The starting design is an antibody Fv that sits across a helix and neighbouring loops of the DUF2187 domain-containing protein from Metabacillus. All structures and effects on binding described here are computed rather than measured.

Target sequence: MHKEQPHSVTTVDYKRIDDNKCFVEVKGYDAILGSEFKGVIKFLNGEPFGDIIHPLNSSLSPDCRVFVTTYLITKYNEGEYN

Starting design: VH: EVQLQESGPSLVKPSQTLSLTCSVTGDSITRNLWSWIRKFPGNKLEYMGYIFLNGSTYYHPSLKSRISITRDTSKNQYYLQLNSVTTEDTATYYCARWGMDYWGQGTSVTVSS VL: DIVLTQSPATLSVTPGDSVSLSCRASQSVKRGIHWYQQKSHESPRLLIKYASELESGIPSRFSGSGSGTDFTLSINSVETEDFGMYFCQQAFSLPYTFGGGTKLEIK

Predicted complex (target, then binder):
């Protein structure tokens, strides 16, 4: 039985390179589009970059892009990627 | 619990700048996306724009030449400025958190000579 | 801009009736429809997100369905507290847009 689901995102893996740089792999679901996604994010000095959160070129719905970006920054600031 | 409260003038003259404040409690404006929406007479709602947790903004294309959304993170407030208002800007103005799950009470603004 | 057309403009019903409110989009918005209730002198209240997901704290007599261009908000056994305005909103693309609303009023 298929169940309706909201936006979701989880951290698959991360790798801290140095104090200023780390990579984070995520997967999730875009509830607007009704599709799963994966992506890799690079944090530089606390700021995230990646295709899935790109303000112009992301394949995610605007709503889901905000959701994912908020999740990433929250996890980073809470020390989850140390 | 998250609460939003709009404040500002209820009457603005044509050609002036409308300035509104949204005060947020129960959440940090640096952790989310914060919107302005307005409701015209006749129940027409318009999404005006947002300010995102990193300070970046989006504006409705029809307002882009005269709208500004800013914030003061130390006060946990964000602001709407709408320049060169006309009577067509008469509306109830709402602030809201992303997802539209929390809205302010709304503030009625009349643009009139 | 994506236009959302709500119908009917007004529904007059007796408490206990079941009703359906329509929202039609000018192009596919996939599952990107949210529904709001707004009573007189109140702010909008989120009822349904992503076409069919009931928001926490909303009574189960509310439900949503549809995808693509045709969406329905259903209220099973209307209660007196349900009278007011209902709006749909698309969150598929910016700028987000709202429907013109349906007024649910007592007969």
């Amino acid at each position: 039985m298929h169940k309706e689901q909201p936006h979701s995102v989880t951290t698959v893996d991360y790798k801290r390179i140095d104090d200023n740089k780390c990579f984070v792999e995520v997967k999730g679901y875009d509830a607007i589009l009704g599709s799963e996604f994966k992506g890799v994010i690079k944090f530089l000095n606390g700021e995230p970059f990646g295709d899935i959160i790109h303000p112009l070129n992301s394949s995610l719905s605007p709503d889901c892009r905000v959701f994912v970006t908020t999740y990433l920054i929250t996890k980073y600031n809470e020390g989850e990627y140390n | 619990e998250v609460q939003l409260q709009e404040s500002g003038p209820s009457l603005v003259k044509p050609s002036q700048t409308l300035s509104l404040t949204c005060s947020v409690t129960g959440d940090s404006i640096t952790r989310n996306l914060w919107s302005w929406i307005r409701k015209f007479p006749g129940n027409k709602l318009e999404y005006m724009g947002y300010i995102f947790l990193n300070g970046s903004t989006y504006y409705h294309p029809s307002l882009k030449s005269r709208i500004s959304i800013t914030r003061d993170t130390s006060k946990n407030q964000y602001y709407l400025q709408l320049n060169s208002v006309t009577t067509e800007d008469t509306a109830t103005y709402y602030c809201a958190r992303w997802g539209m799950d929390y809205w302010g009470q709304g503030t009625s603004v009349t643009v009139s000579s | 801009d994506i236009v959302l057309t709500q119908s009917p403009a007004t529904l007059s019903v007796t408490p206990g009736d079941s009703v359906s409110l329509s929202c039609r989009a000018s192009q596919s918005v996939k599952r990107g429809i949210h529904w709001y209730q707004q009573k007189s002198h109140e702010s909008p209240r989120l009822l349904i997100k992503y076409a069919s997901e009931l928001e926490s704290g909303i009574p189960s007599r509310f439900s949503g369905s549809g995808s693509g261009t045709d969406f329905t908000l259903s209220i099973n056994s209307v209660e007196t507290e349900d009278f007011g305005m209902y709006f749909c909103q698309q969150a598929f693309s910016l700028p987000y847009t709202f429907g013109g609303g349906t007024k649910l009023e007592i007969k």

Numbering is sequential along each chain, and binder residues are marked VH or VL. VH L33, F52, L53 and W98 cover the target helix from D63 to I73. VL lies mainly against two target loops, around P6 and I32, and reaches the helix at P62. Each step edits the best design so far, called the template.

## Step 1: VL R31

VL R31G removes the side chain of a CDR-L1 residue whose backbone hydrogen-bonds to that of target I32. Predicted binding is reduced, and no reliable pose emerges. Glycine retains the bonding atoms, so the arginine side chain probably helps hold the loop against the target.

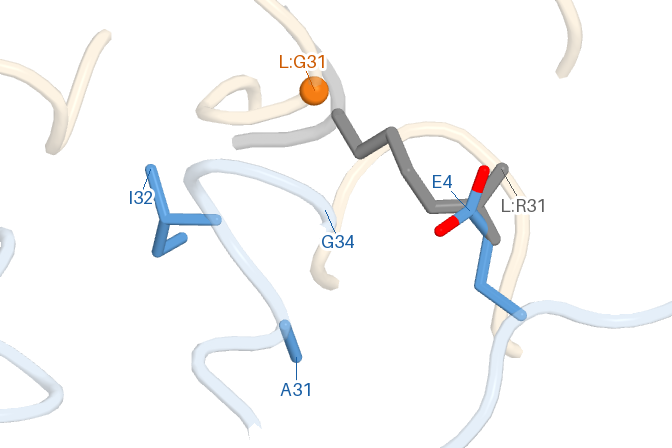
VL R31G near target E4, A31 and I32, with the old side chain gray, the new one orange and target residues blue. These views use one predicted model apiece and draw its polar contacts as dashes; the discussion ignores those that don't recur across predictions.

## Step 2: Both chains

VH L53I + VL S52M + VL F92Y + VL Y96L alters residues that, respectively, pack against target T70 and I73, hydrogen-bond to E4, cover I32 and L33, and graze P62 and D63. The variant scores below the template and cannot be placed with confidence. Methionine cannot replace the serine hydroxyl, but no single edit can be blamed.

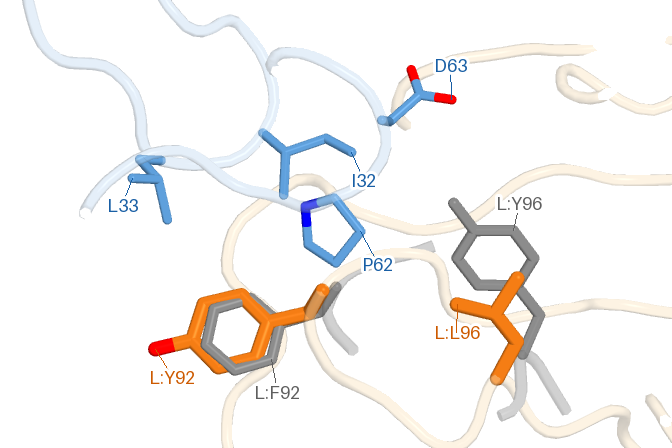
VL F92Y + VL Y96L beside target I32, L33, P62 and D63.

## Step 3: VL G32

VL G32K puts a long, charged side chain where glycine only brushes target I32. The edit is predicted to destabilize the complex severely. Its pose is uncertain, but a likely reason is that this position leaves little room against the target loop.

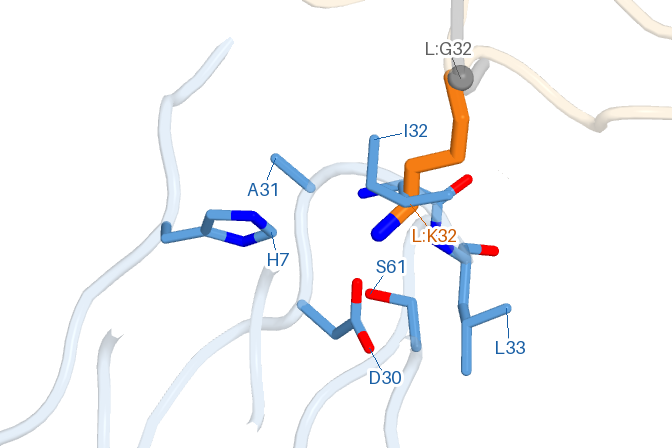
VL G32K laid onto the template's pose, near target H7, D30 and I32.

## Step 4: CDR-L1 and CDR-L3

VL R31Q + G32F + A91G + Y96M changes the backbone partner of target I32 and three residues at the fringe of I32, P62 and D63. The result is far inferior by the score, with no dependable pose. Crowding by phenylalanine would agree with step 3, although the other edits may contribute.

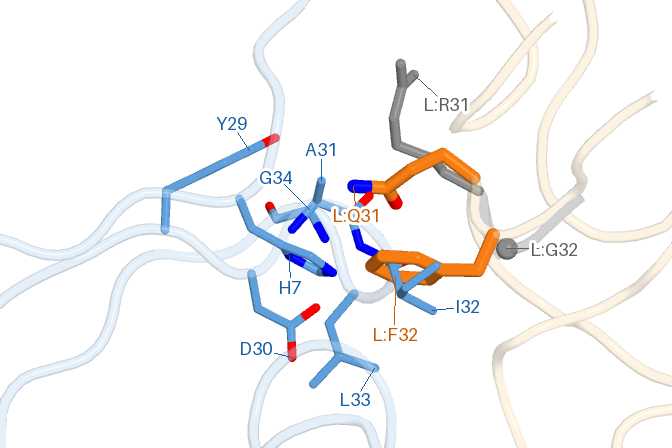
VL R31Q + G32F laid onto the template's pose, near target Y29, I32 and L33.

## Step 5: Across the VL loops

In VL G32H + Y50S + E53T + F92L, the glycine is replaced along with Y50, which lies against target P6, H7, A31 and I32, E53, which meets P6, and F92, which covers I32 and L33. Predicted binding is greatly reduced, and the starting design remains the template. The new contacts are uncertain; added bulk at VL 32 and the loss of two aromatic rings are both plausible causes.

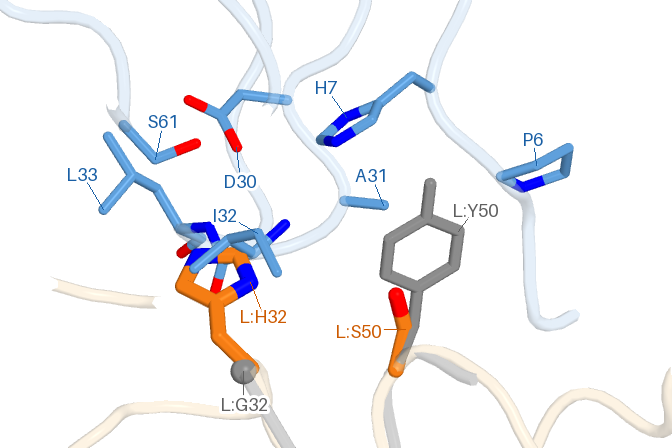
VL G32H + Y50S laid onto the template's pose, near target P6, H7 and I32.

## Step 6: VL E53

VL E53Y exchanges a CDR-L2 glutamate resting on target P6 for tyrosine. The variant scores far above the template and replaces it. Tyrosine touches the same proline, so the gain probably reflects the quality of that contact. Aromatic rings pack well against proline, and the edit also removes a negative charge near target E4.

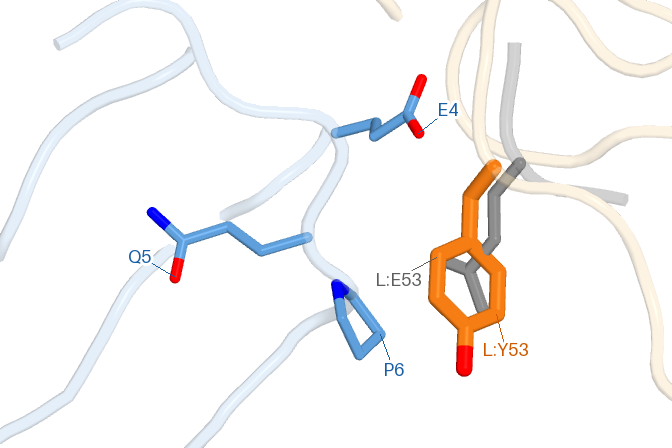
VL E53Y beside target E4, Q5 and P6.

## Step 7: Spread over VL

VL K30R + S52L + Y53F + L94G edits residues that touch target L33, E4 (now only lightly), P6 and P62, respectively. The combination is predicted to destabilize the complex strongly. Yet VL R30 gains a hydrogen bond to the target L33 backbone, VL L52 meets E4, VL F53 spans E4 to P6, and VL Y50 bonds to H7 and D63. VL G94 loses P62, which may matter, as may the missing tyrosine hydroxyl; the contacts do not settle the cause.

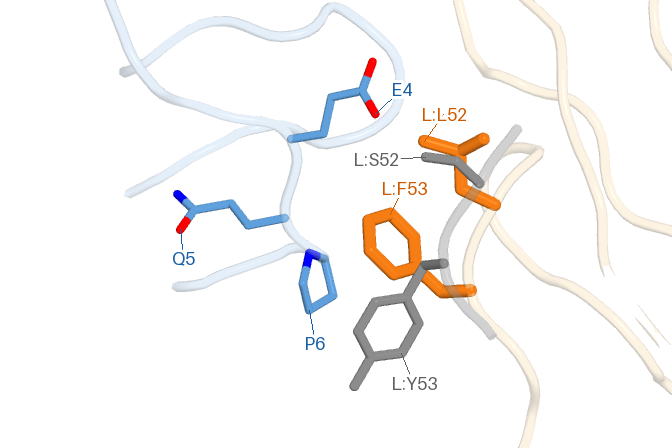
VL S52L + Y53F beside target E4, Q5 and P6.

## Step 8: VL R31 revisited

VL R31V replaces an arginine that, in this template, hydrogen-bonds to target Y29 and the backbones of K3 and I32, and also packs against I32. The variant scores far below the template and has no reliable pose. Valine, like glycine, lacks arginine's reach and polar tip, which may explain both losses.

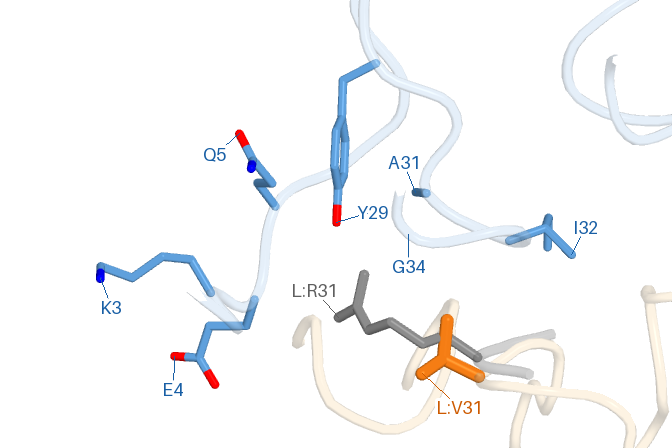
VL R31V laid onto the template's pose, near target K3, Y29 and I32.

## Step 9: Four VL positions

VL G32S + Y53S + A91F + L94M alters the ring on target P6, the leucine on P62, and two small residues that skim I32, the alanine also skimming D63. Predicted binding is sharply reduced. No pose is trustworthy, but serine presumably forfeits the aromatic packing of step 6, and larger residues at VL 32 and 91 may crowd the interface.

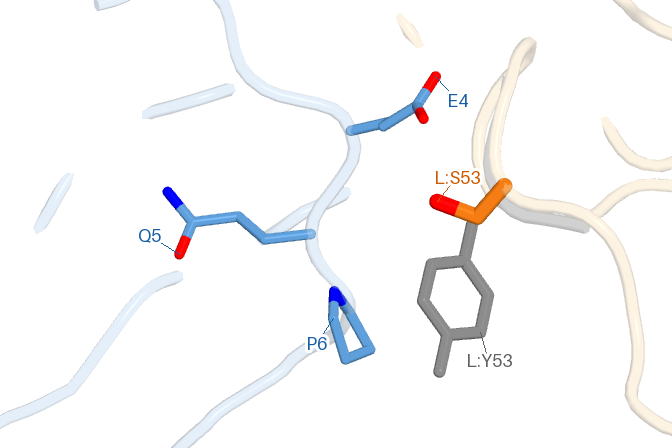
VL Y53S laid onto the template's pose, near target E4, Q5 and P6.

## Step 10: VH W98

VH W98Y changes the CDR-H3 tryptophan that hydrogen-bonds to target D63 and lies against D63, V66 and F67. Predicted binding is essentially unchanged, and the template is kept. Tyrosine preserves the D63 bond and the V66 contact, suggesting that a smaller aromatic hydrogen-bond donor suffices.

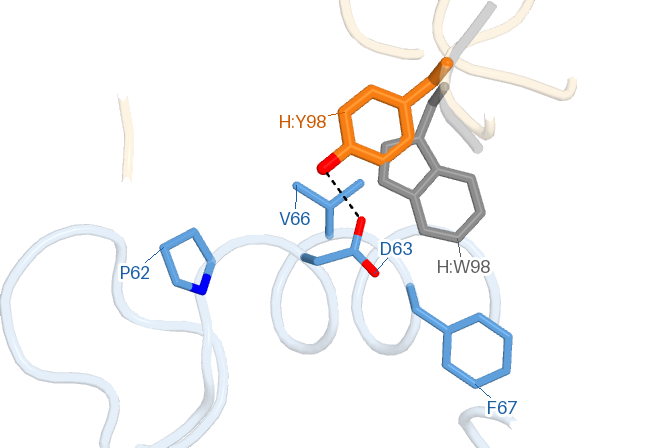
VH W98Y beside target D63, V66 and F67.

## Step 11: VL V29

VL V29I adds one carbon to a residue in marginal contact with target I32. It scores about level with the template and is not carried forward. Isoleucine remains just as peripheral, which probably explains the indifference.

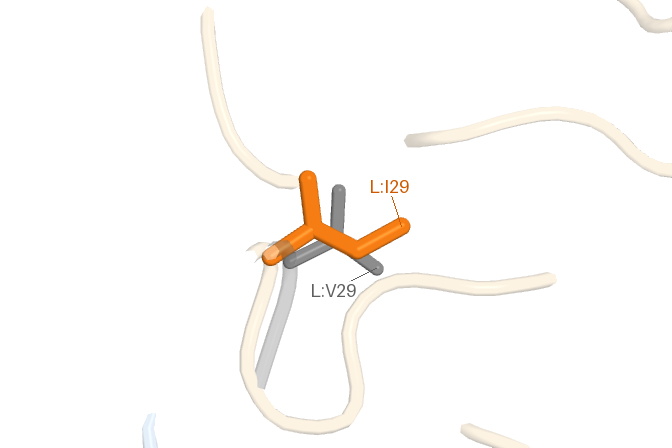
VL V29I, with no target residue close enough to be drawn.

## Step 12: VH L53

VH L53Y enlarges a CDR-H2 leucine that now rests on target T70. The edit is predicted to stabilize the complex and enters the template. Tyrosine packs against target P48, T69 and I73, while neighbouring VH N54 gains a hydrogen bond to E47. The ring appears to bridge the helix and the adjacent strand.

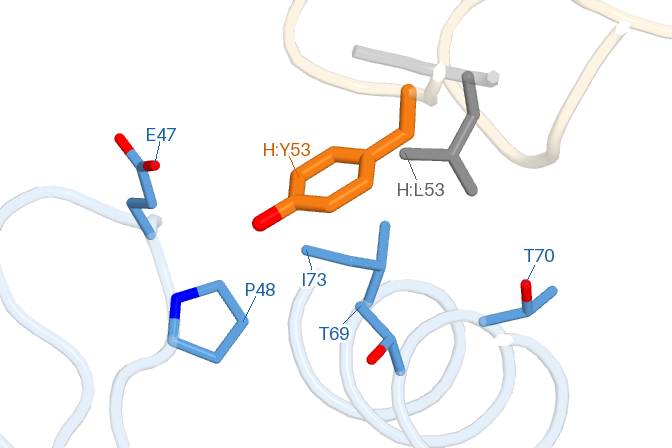
VH L53Y among target E47, P48, T69, T70 and I73.

## Step 13: CDR-H1, CDR-H3 and CDR-L3

VH W34Y + VH W98Y + VH M100N + VL S93Q changes the tryptophan on target D63, V66 and F67 (VH 98), two residues without steady target contact, and a serine grazing P62. The variant is superior by the score, and all four edits are carried forward. VH Y98 keeps that packing and bonds to both the side chain and backbone of D63, while VH F52 gains T70. The other edited residues add no contacts. Since W98Y alone was neutral in the earlier template, they may help indirectly by seating the loops, but no edit can be credited individually.

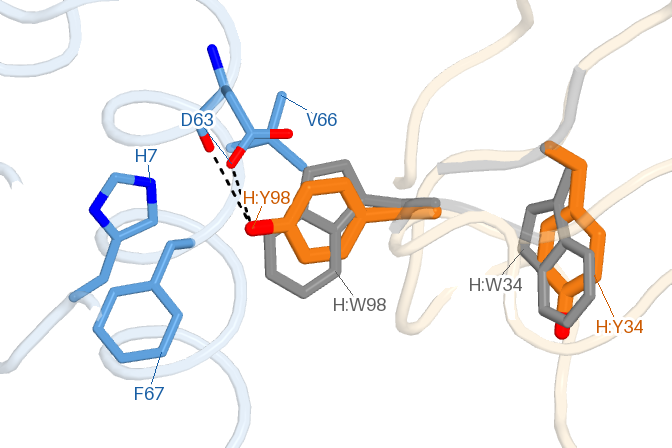
VH W34Y + W98Y with target H7, D63, V66 and F67.

## Step 14: Paired edits in VH and VL

VH N32Q + VH N54F + VL S52D + VL A91M replaces residues that, in order, graze target T70, hydrogen-bond to E47, and pack against E4 and D63. It scores far below the template. VH F54 touches E47 and P48 without the hydrogen bond, and the other edited residues keep their partners. VH Y53 trades P48 for T70, VH F52 loses T70, and VH Y98 loses F67. The lost bond, the shifted packing and an aspartate beside target E4 may each contribute.

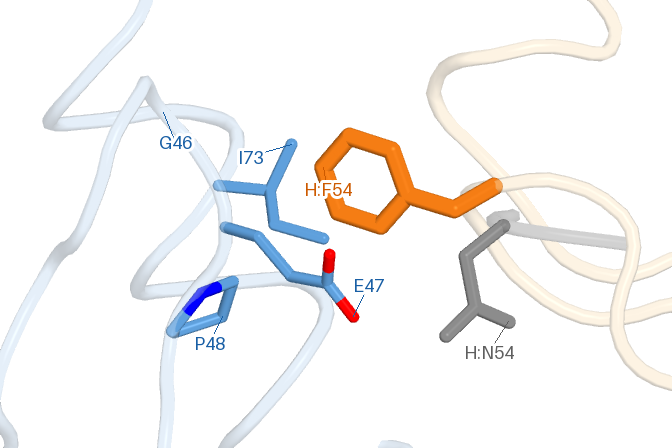
VH N54F beside target E47, P48 and I73.

## Step 15: Four tyrosines

VH Y53L + VL Y50L + VL Y53I + VL Y96D replaces the ring bridging target P48 and the helix, both rings on P6, and a ring that now meets P62 and bonds to the D63 backbone. Predicted binding is greatly reduced. VH L53 keeps only T69, VL L50 loses H7, VL I53 touches E4 and P6, and VL D96 has no steady partner. VH F52 leaves the helix for target P55, and VH Y58 reaches L56. This suggests that the Fv shifts without these rings, perhaps also because the new aspartate repels target D63.

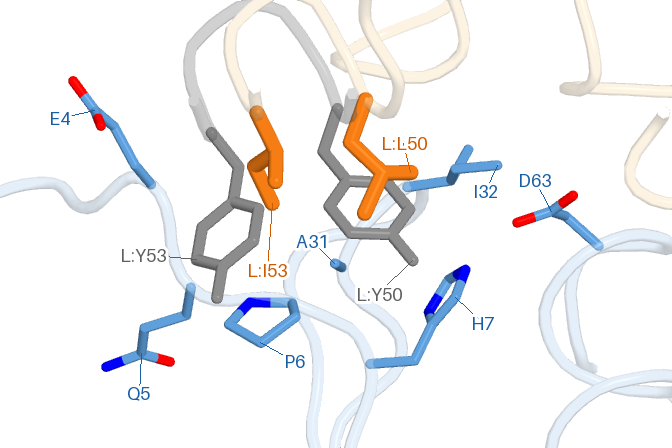
VL Y50L + Y53I beside target E4, P6, H7 and I32.

## What the target asks of a binder

The best design is that of step 13, which scores far above the start and has a confidently predicted interface. It carries VH W34Y + L53Y + W98Y + M100N and VL E53Y + S93Q.

Final design: VH: EVQLQESGPSLVKPSQTLSLTCSVTGDSITRNLYSWIRKFPGNKLEYMGYIFYNGSTYYHPSLKSRISITRDTSKNQYYLQLNSVTTEDTATYYCARYGNDYWGQGTSVTVSS VL: DIVLTQSPATLSVTPGDSVSLSCRASQSVKRGIHWYQQKSHESPRLLIKYASYLESGIPSRFSGSGSGTDFTLSINSVETEDFGMYFCQQAFQLPYTFGGGTKLEIK

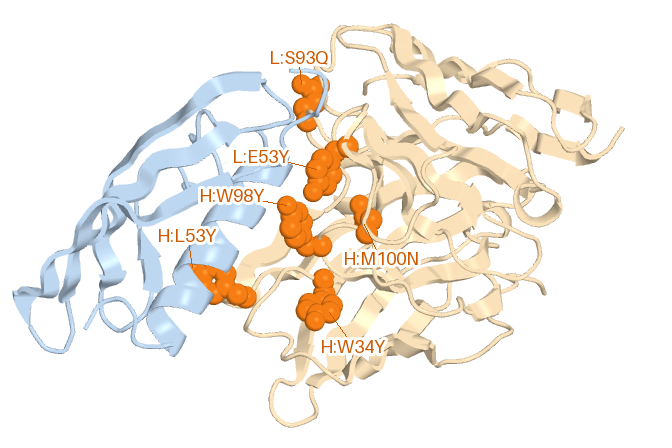
The final complex, with the target pale blue, the binder pale orange and side chains that differ from the start as orange spheres.

Along the target helix, the predictions favor aromatic packing with hydrogen-bond donors facing the acidic residues. VH F52 covers V66, T69 and T70, tyrosine at VH 53 extends to P48, and VH N54 bonds to E47. Either tryptophan or tyrosine at VH 98 serves D63, while VL L94 and Y96 meet P62.

At the target loops, they favor tyrosine at VL 53 against P6, the clearest single gain, and retain VL Y50 and F92 around I32. They also favor arginine at VL 31 and glycine at VL 32. Shortening that arginine or placing a large residue at VL 32 is best avoided. On the weaker evidence of combined edits, so is stripping away interface rings or adding acidic side chains near target E4 and D63.